A nanobody against a Rokubacteria UPF0033 domain

An arginine on one helix marks this site on the UPF0033 domain-containing protein from unclassified Candidatus Rokubacteria. Its long, positively charged side chain borders a nonpolar patch of valine, phenylalanine and proline. None of these nanobodies has been made or assayed, and all structures and outcomes are computed.

Target sequence: MVSAAHRTLDCRDRLCPGPVVEVSKAMRTLGLNEVLEVLATDPGFVPDIQAFSKRTGHALLAVESLDDGFRALIRRGQ

Starting nanobody, numbered sequentially along the chain: QVQLQESGGGLVQAGGSLRLSCAASGNDDDLYLMGWYRQAPGKEREFVAAIMWDGGAVYADSVKGRFTISRDNAKNTVYLQMNSLKPEDTAVYYCASIFYDYWGQGTQVTVSS

That arginine, the target's Arg55, initially meets the binder's Asp29 and Tyr32 in CDR1 and Phe99 and Tyr100 in CDR3. The binder's Leu33, Phe47, Met52 and Val58 cover the area around target Pro17 and Val21, while its Asp101 pairs with target Arg28. This nanobody is the first working design, the one each mutant is built on and compared with.

The first mutant, Y32K with A50Y, comes out far behind in the prediction. Tyr32 rests against the target's Ala51 and Arg55, and Ala50 in CDR2 grazes its Val21. Lysine may be repelled by Arg55, or the new tyrosine may lack room, but the mutant has no reliable pose and neither mutation can be singled out.

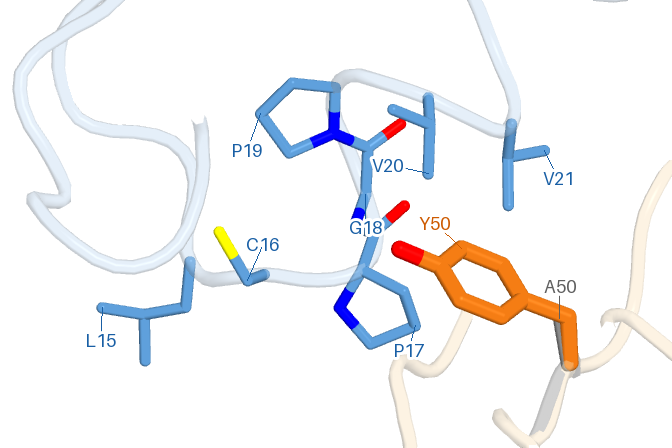
A50Y laid onto the earlier pose near target Pro17 and Val21, with the old side chain gray, the new one orange and target residues blue. The close-ups each come from a single predicted structure, whose polar contacts are dashed; the description keeps to bonds found in a majority of the models.

I98W, in CDR3, falls behind in the prediction. Ile98 only brushes the target's Val21, Ser24 and Arg28, yet with tryptophan the binder cannot be placed confidently. Light contact need not mean that a larger side chain will fit.

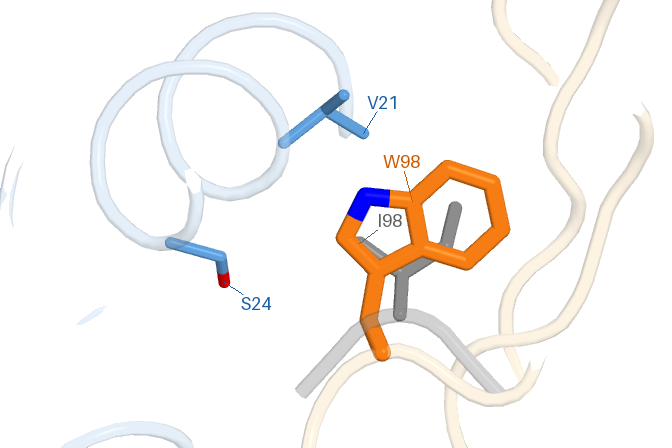
I98W laid onto the earlier pose, beside target Val21 and Ser24.

D101N also comes out behind. Asp101 in CDR3 forms a salt bridge with the target's Arg28, and asparagine keeps its approximate shape without its charge. The mutant's placement is uncertain, but so conservative a change suggests that the charge matters.

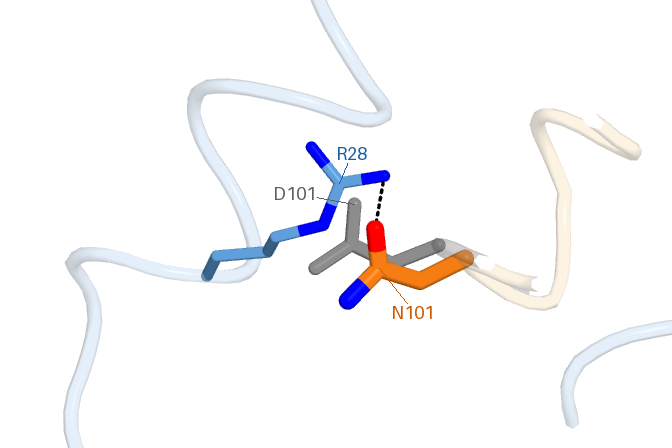
D101N beside target Arg28.

Y100R with D101A trails the working design in the prediction. Tyr100 hydrogen-bonds to the backbone of target Arg55, and Asp101 offsets target Arg28. No dependable pose emerges, perhaps because a more positive CDR3 now faces these arginines.

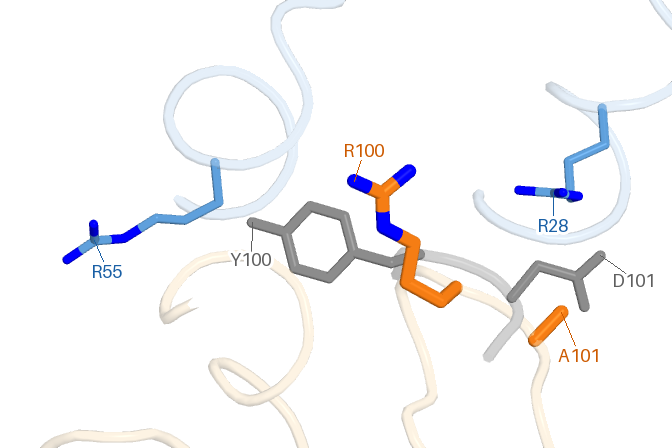
Y100R and D101A with target Arg28 and Arg55.

Y102R comes out ahead in the prediction and joins the working design. Neither tyrosine nor arginine at this CDR3 position keeps steady contact with the target, so the contacts do not explain the gain.

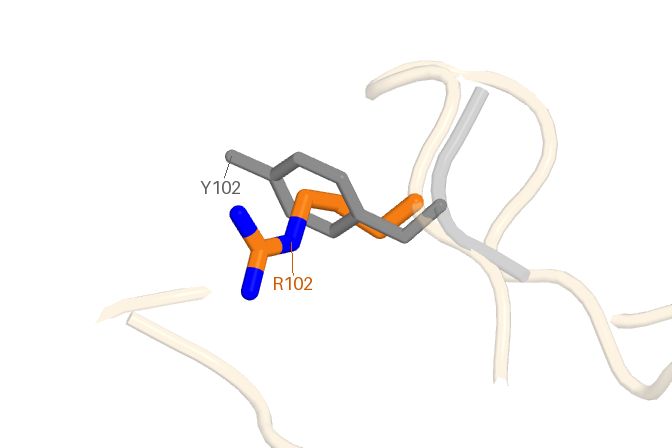
Y102R, with no target residue near enough to draw.

Pairing D30Y with I98N puts the mutant far behind, without a settled pose. In the working design, Asp30 of CDR1 lies against target Arg55 and forms a salt bridge that tyrosine cannot make. Asparagine also brings a polar group near target Val21, so either mutation could be responsible.

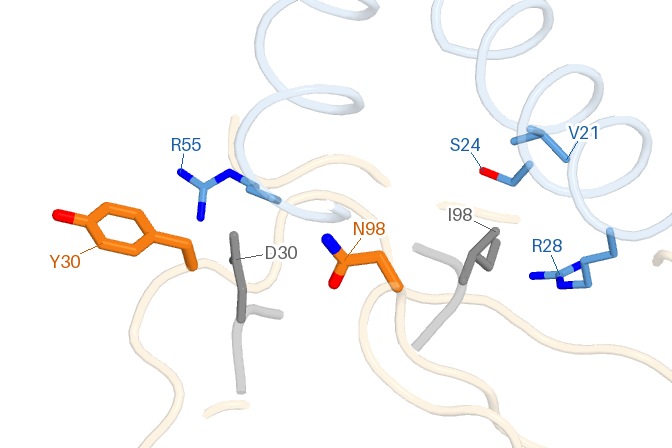
D30Y and I98N laid onto the earlier pose, with target Val21, Ser24, Arg28 and Arg55.

D30E with D101T also finishes far behind in the prediction. Glutamate keeps the charge facing target Arg55 but reaches farther, while threonine gives up the charge facing target Arg28. Both salt bridges may suffer, though the pose is too uncertain to tell.

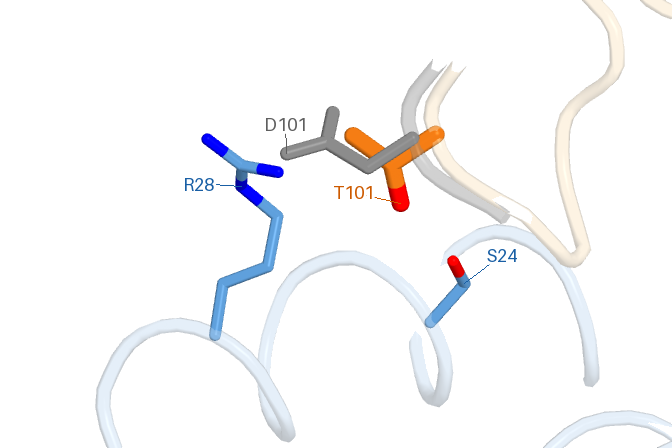
D101T beside target Ser24 and Arg28.

I98L alone lands far behind in the prediction and leaves the pose unresolved. Leucine matches isoleucine in size and nonpolar character but branches farther from the backbone. Ile98's faint target contacts hardly explain such a loss, so its shape may help organize CDR3.

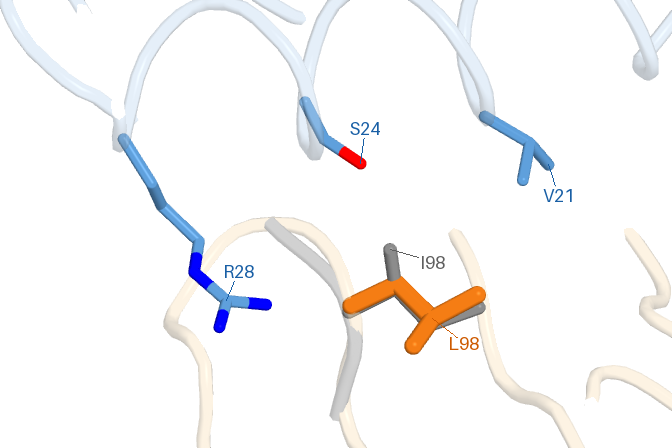
I98L near target Val21, Ser24 and Arg28.

The prediction places L33F far behind. Leu33 in CDR1 sits against the target's Pro17 and Val21. A rigid ring may be too bulky there, although no trustworthy pose is available to confirm a clash.

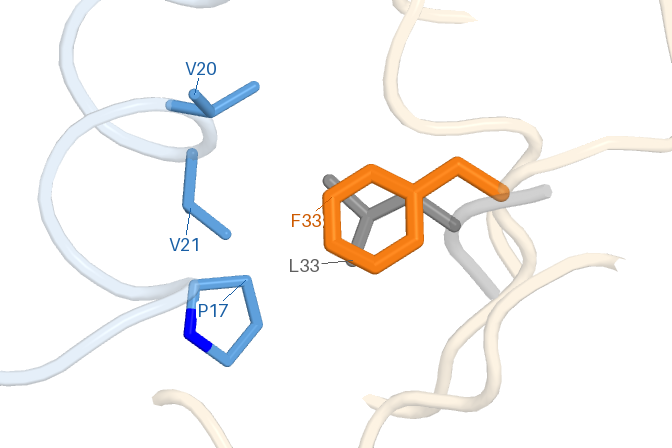
L33F with target Pro17, Val20 and Val21.

F99L comes out far behind as well. Phe99 nestles among the target's Val20, Phe52, Arg55 and Thr56. With leucine the binder has no clear placement, plausibly because the smaller side chain cannot cover what the flat ring does.

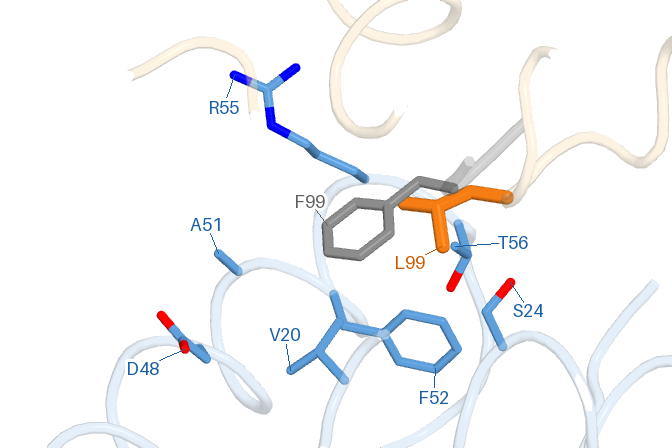
F99L among target Val20, Phe52, Arg55 and Thr56.

M52Y comes out far ahead in the prediction and is carried forward. Met52 in CDR2 lies against the target's Pro17 and Asp48. Tyrosine leaves the proline but stays on Asp48 and adds a hydrogen bond to it, which methionine cannot donate. The whole pose also shifts. The binder's framework Phe47 moves from target Val21 to Pro17, and its Leu33 loses both. Its Ala50 now meets target Pro17, and its Ile98 reaches target Val20. The gain may reflect both the new bond and this reseating.

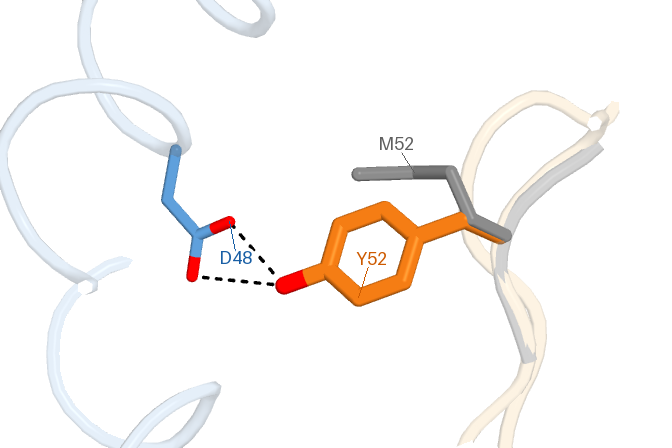
M52Y beside target Asp48, with the old binder laid onto the new pose.

Y100R on its own falls behind the new working design. Tyr100 bonds to the backbone of target Arg55 and leans on target Thr56, whereas arginine only skims the surface. The salt bridge with Arg55 passes from the binder's Asp30 to Asp29, and its Ile98 loses target Val20. New contacts from binder Leu33 and Phe99 apparently do not compensate.

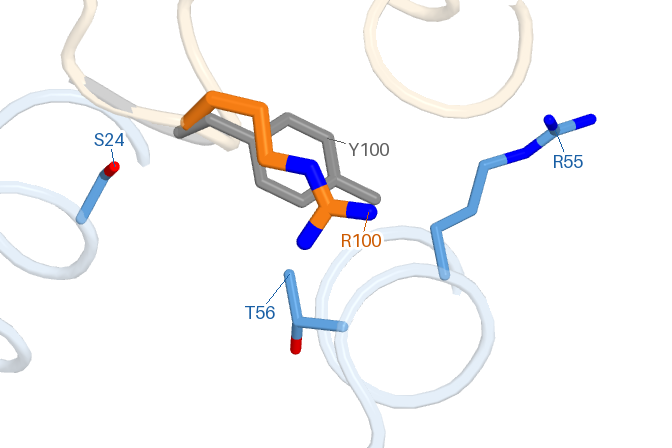
Y100R near target Ser24, Arg55 and Thr56.

V58P comes out about level in the prediction and is not kept. Valine at this CDR2 position just reaches target Cys16, and proline grazes both Cys16 and Pro17. Neither seems close enough to contribute much.

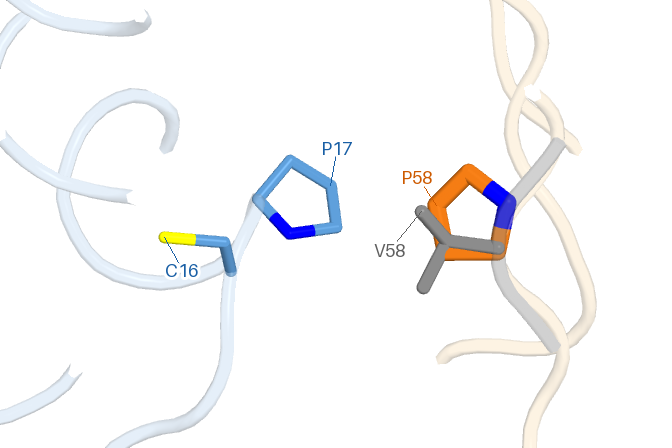
V58P beside target Cys16 and Pro17.

With I98Y, the mutant drops far behind. In the shifted pose, Ile98 sits on the target's Val20 and Val21, and its backbone hydrogen-bonds to target Ser24. Tyrosine keeps the latter two contacts but loses Val20, suggesting a poorer fit. Binder Leu33 regains target Pro17 and the Phe99 backbone bonds to Ser24, without rescuing the result.

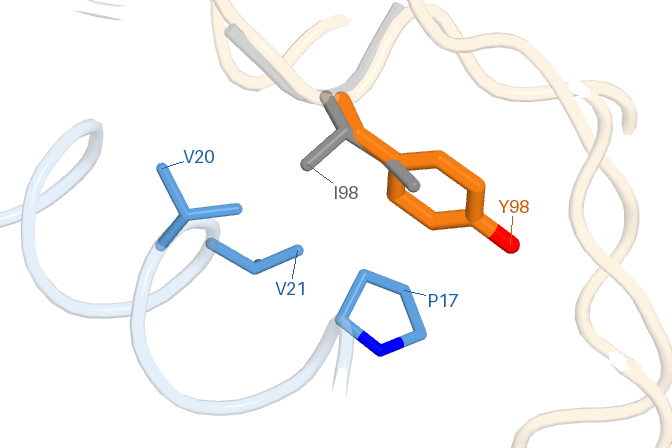
I98Y with target Pro17, Val20 and Val21.

I98F is behind in the prediction too, though by less. Phenylalanine likewise loses target Val20 and brings the same gains elsewhere, plus a bond from the binder's Asp101 backbone to target Ser24. A ring appears to suit this spot less well than isoleucine, and tyrosine's hydroxyl may add a further cost.

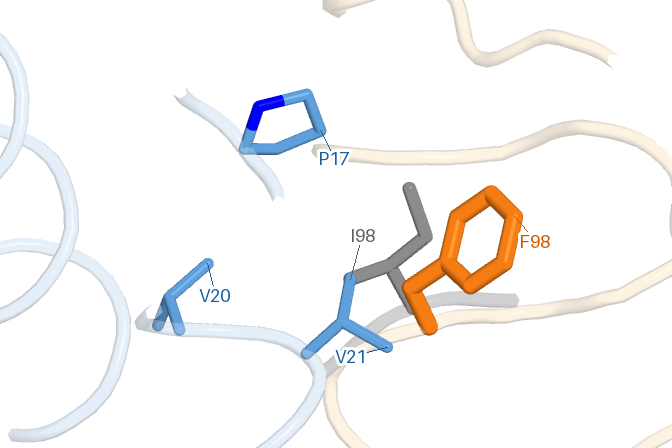
I98F with target Pro17, Val20 and Val21.

F99L, now made alongside Tyr52, again comes out far behind. Here Phe99 touches the target's Val20, Ala51, Phe52 and Arg55, and leucine once more leaves the placement uncertain. The ring seems to matter in both poses.

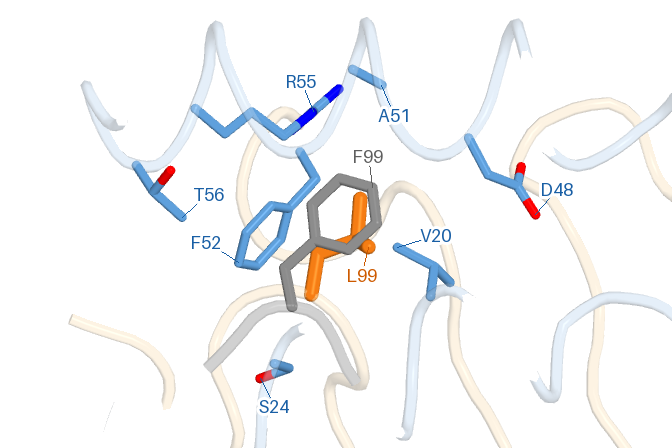
F99L among target Val20, Ala51, Phe52 and Arg55.

D30E with I98T ends up far behind in the prediction, with no reliable pose. The longer acid may disturb Asp30's salt bridge to target Arg55. Threonine branches like isoleucine but offers less nonpolar surface to target Val20 and Val21. The two effects cannot be separated.

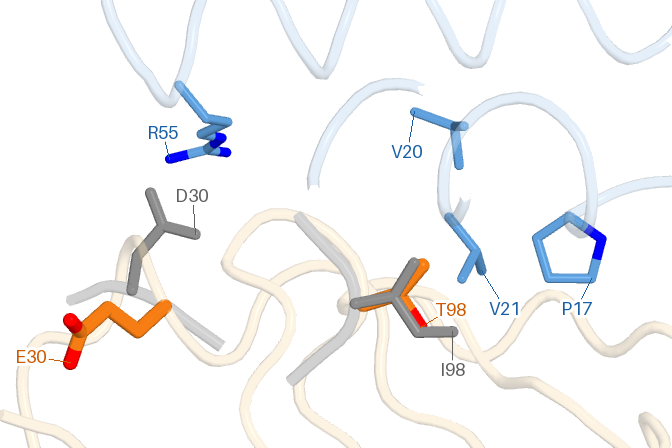
I98T and D30E with target Pro17, Val20, Val21 and Arg55.

W53L with V58L comes out ahead in the prediction, and both mutations are kept. Trp53 in CDR2 has no lasting target contact, while Leu53 lightly touches target Arg55. Leu58 settles against the target's Cys16 and Pro17, where valine only brushes Cys16, although binder Ala50 loses Pro17. The longer reach at position 58 is a plausible cause, but neither mutation is tested alone.

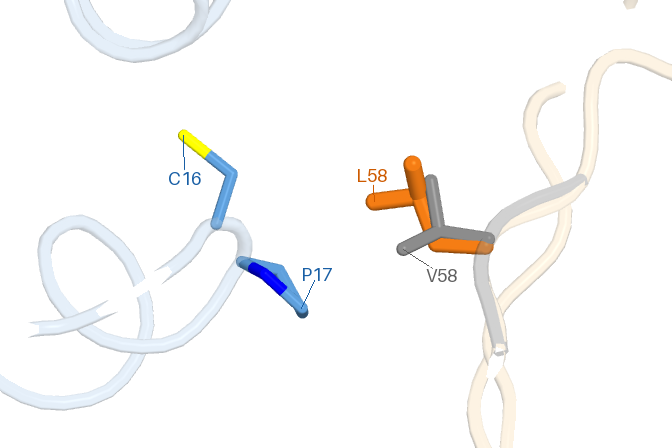
V58L beside target Cys16 and Pro17.

The best design overall carries M52Y, W53L, V58L and Y102R. It comes out far ahead of the starting nanobody in the prediction, with a confidently modelled interface.

Final nanobody: QVQLQESGGGLVQAGGSLRLSCAASGNDDDLYLMGWYRQAPGKEREFVAAIYLDGGALYADSVKGRFTISRDNAKNTVYLQMNSLKPEDTAVYYCASIFYDRWGQGTQVTVSS

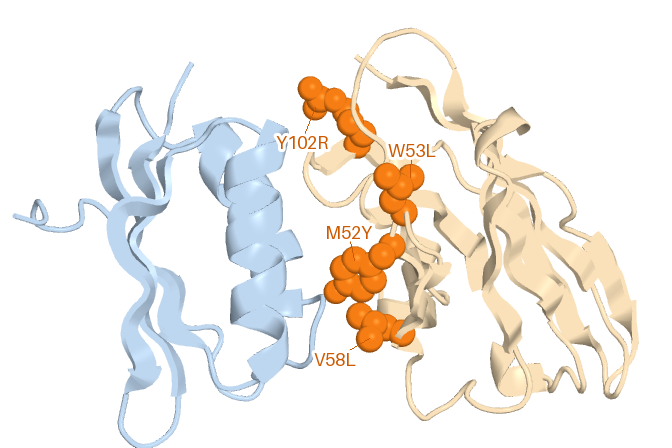
The final complex, with the target pale blue, the binder pale orange and side chains that differ from the start as orange spheres.

For this target, the predictions favor a nonpolar center in CDR3, with isoleucine at binder position 98 over target Pro17, Val20 and Val21, and phenylalanine at 99 against target Val20, Ala51, Phe52 and Arg55. Around it, they favor aspartates at 30 and 101, paired with target Arg55 and Arg28, and tyrosines at 52 and 100, hydrogen-bonded to target Asp48 and the Arg55 backbone. The binder's Tyr32, Phe47 and Leu58 complete the packing, though their individual worth is less certain. The predictions argue against reshaping or enlarging the binder's Ile98, trading its Phe99 for leucine, putting phenylalanine at 33 or arginine at 100, and removing the negative charge at 101.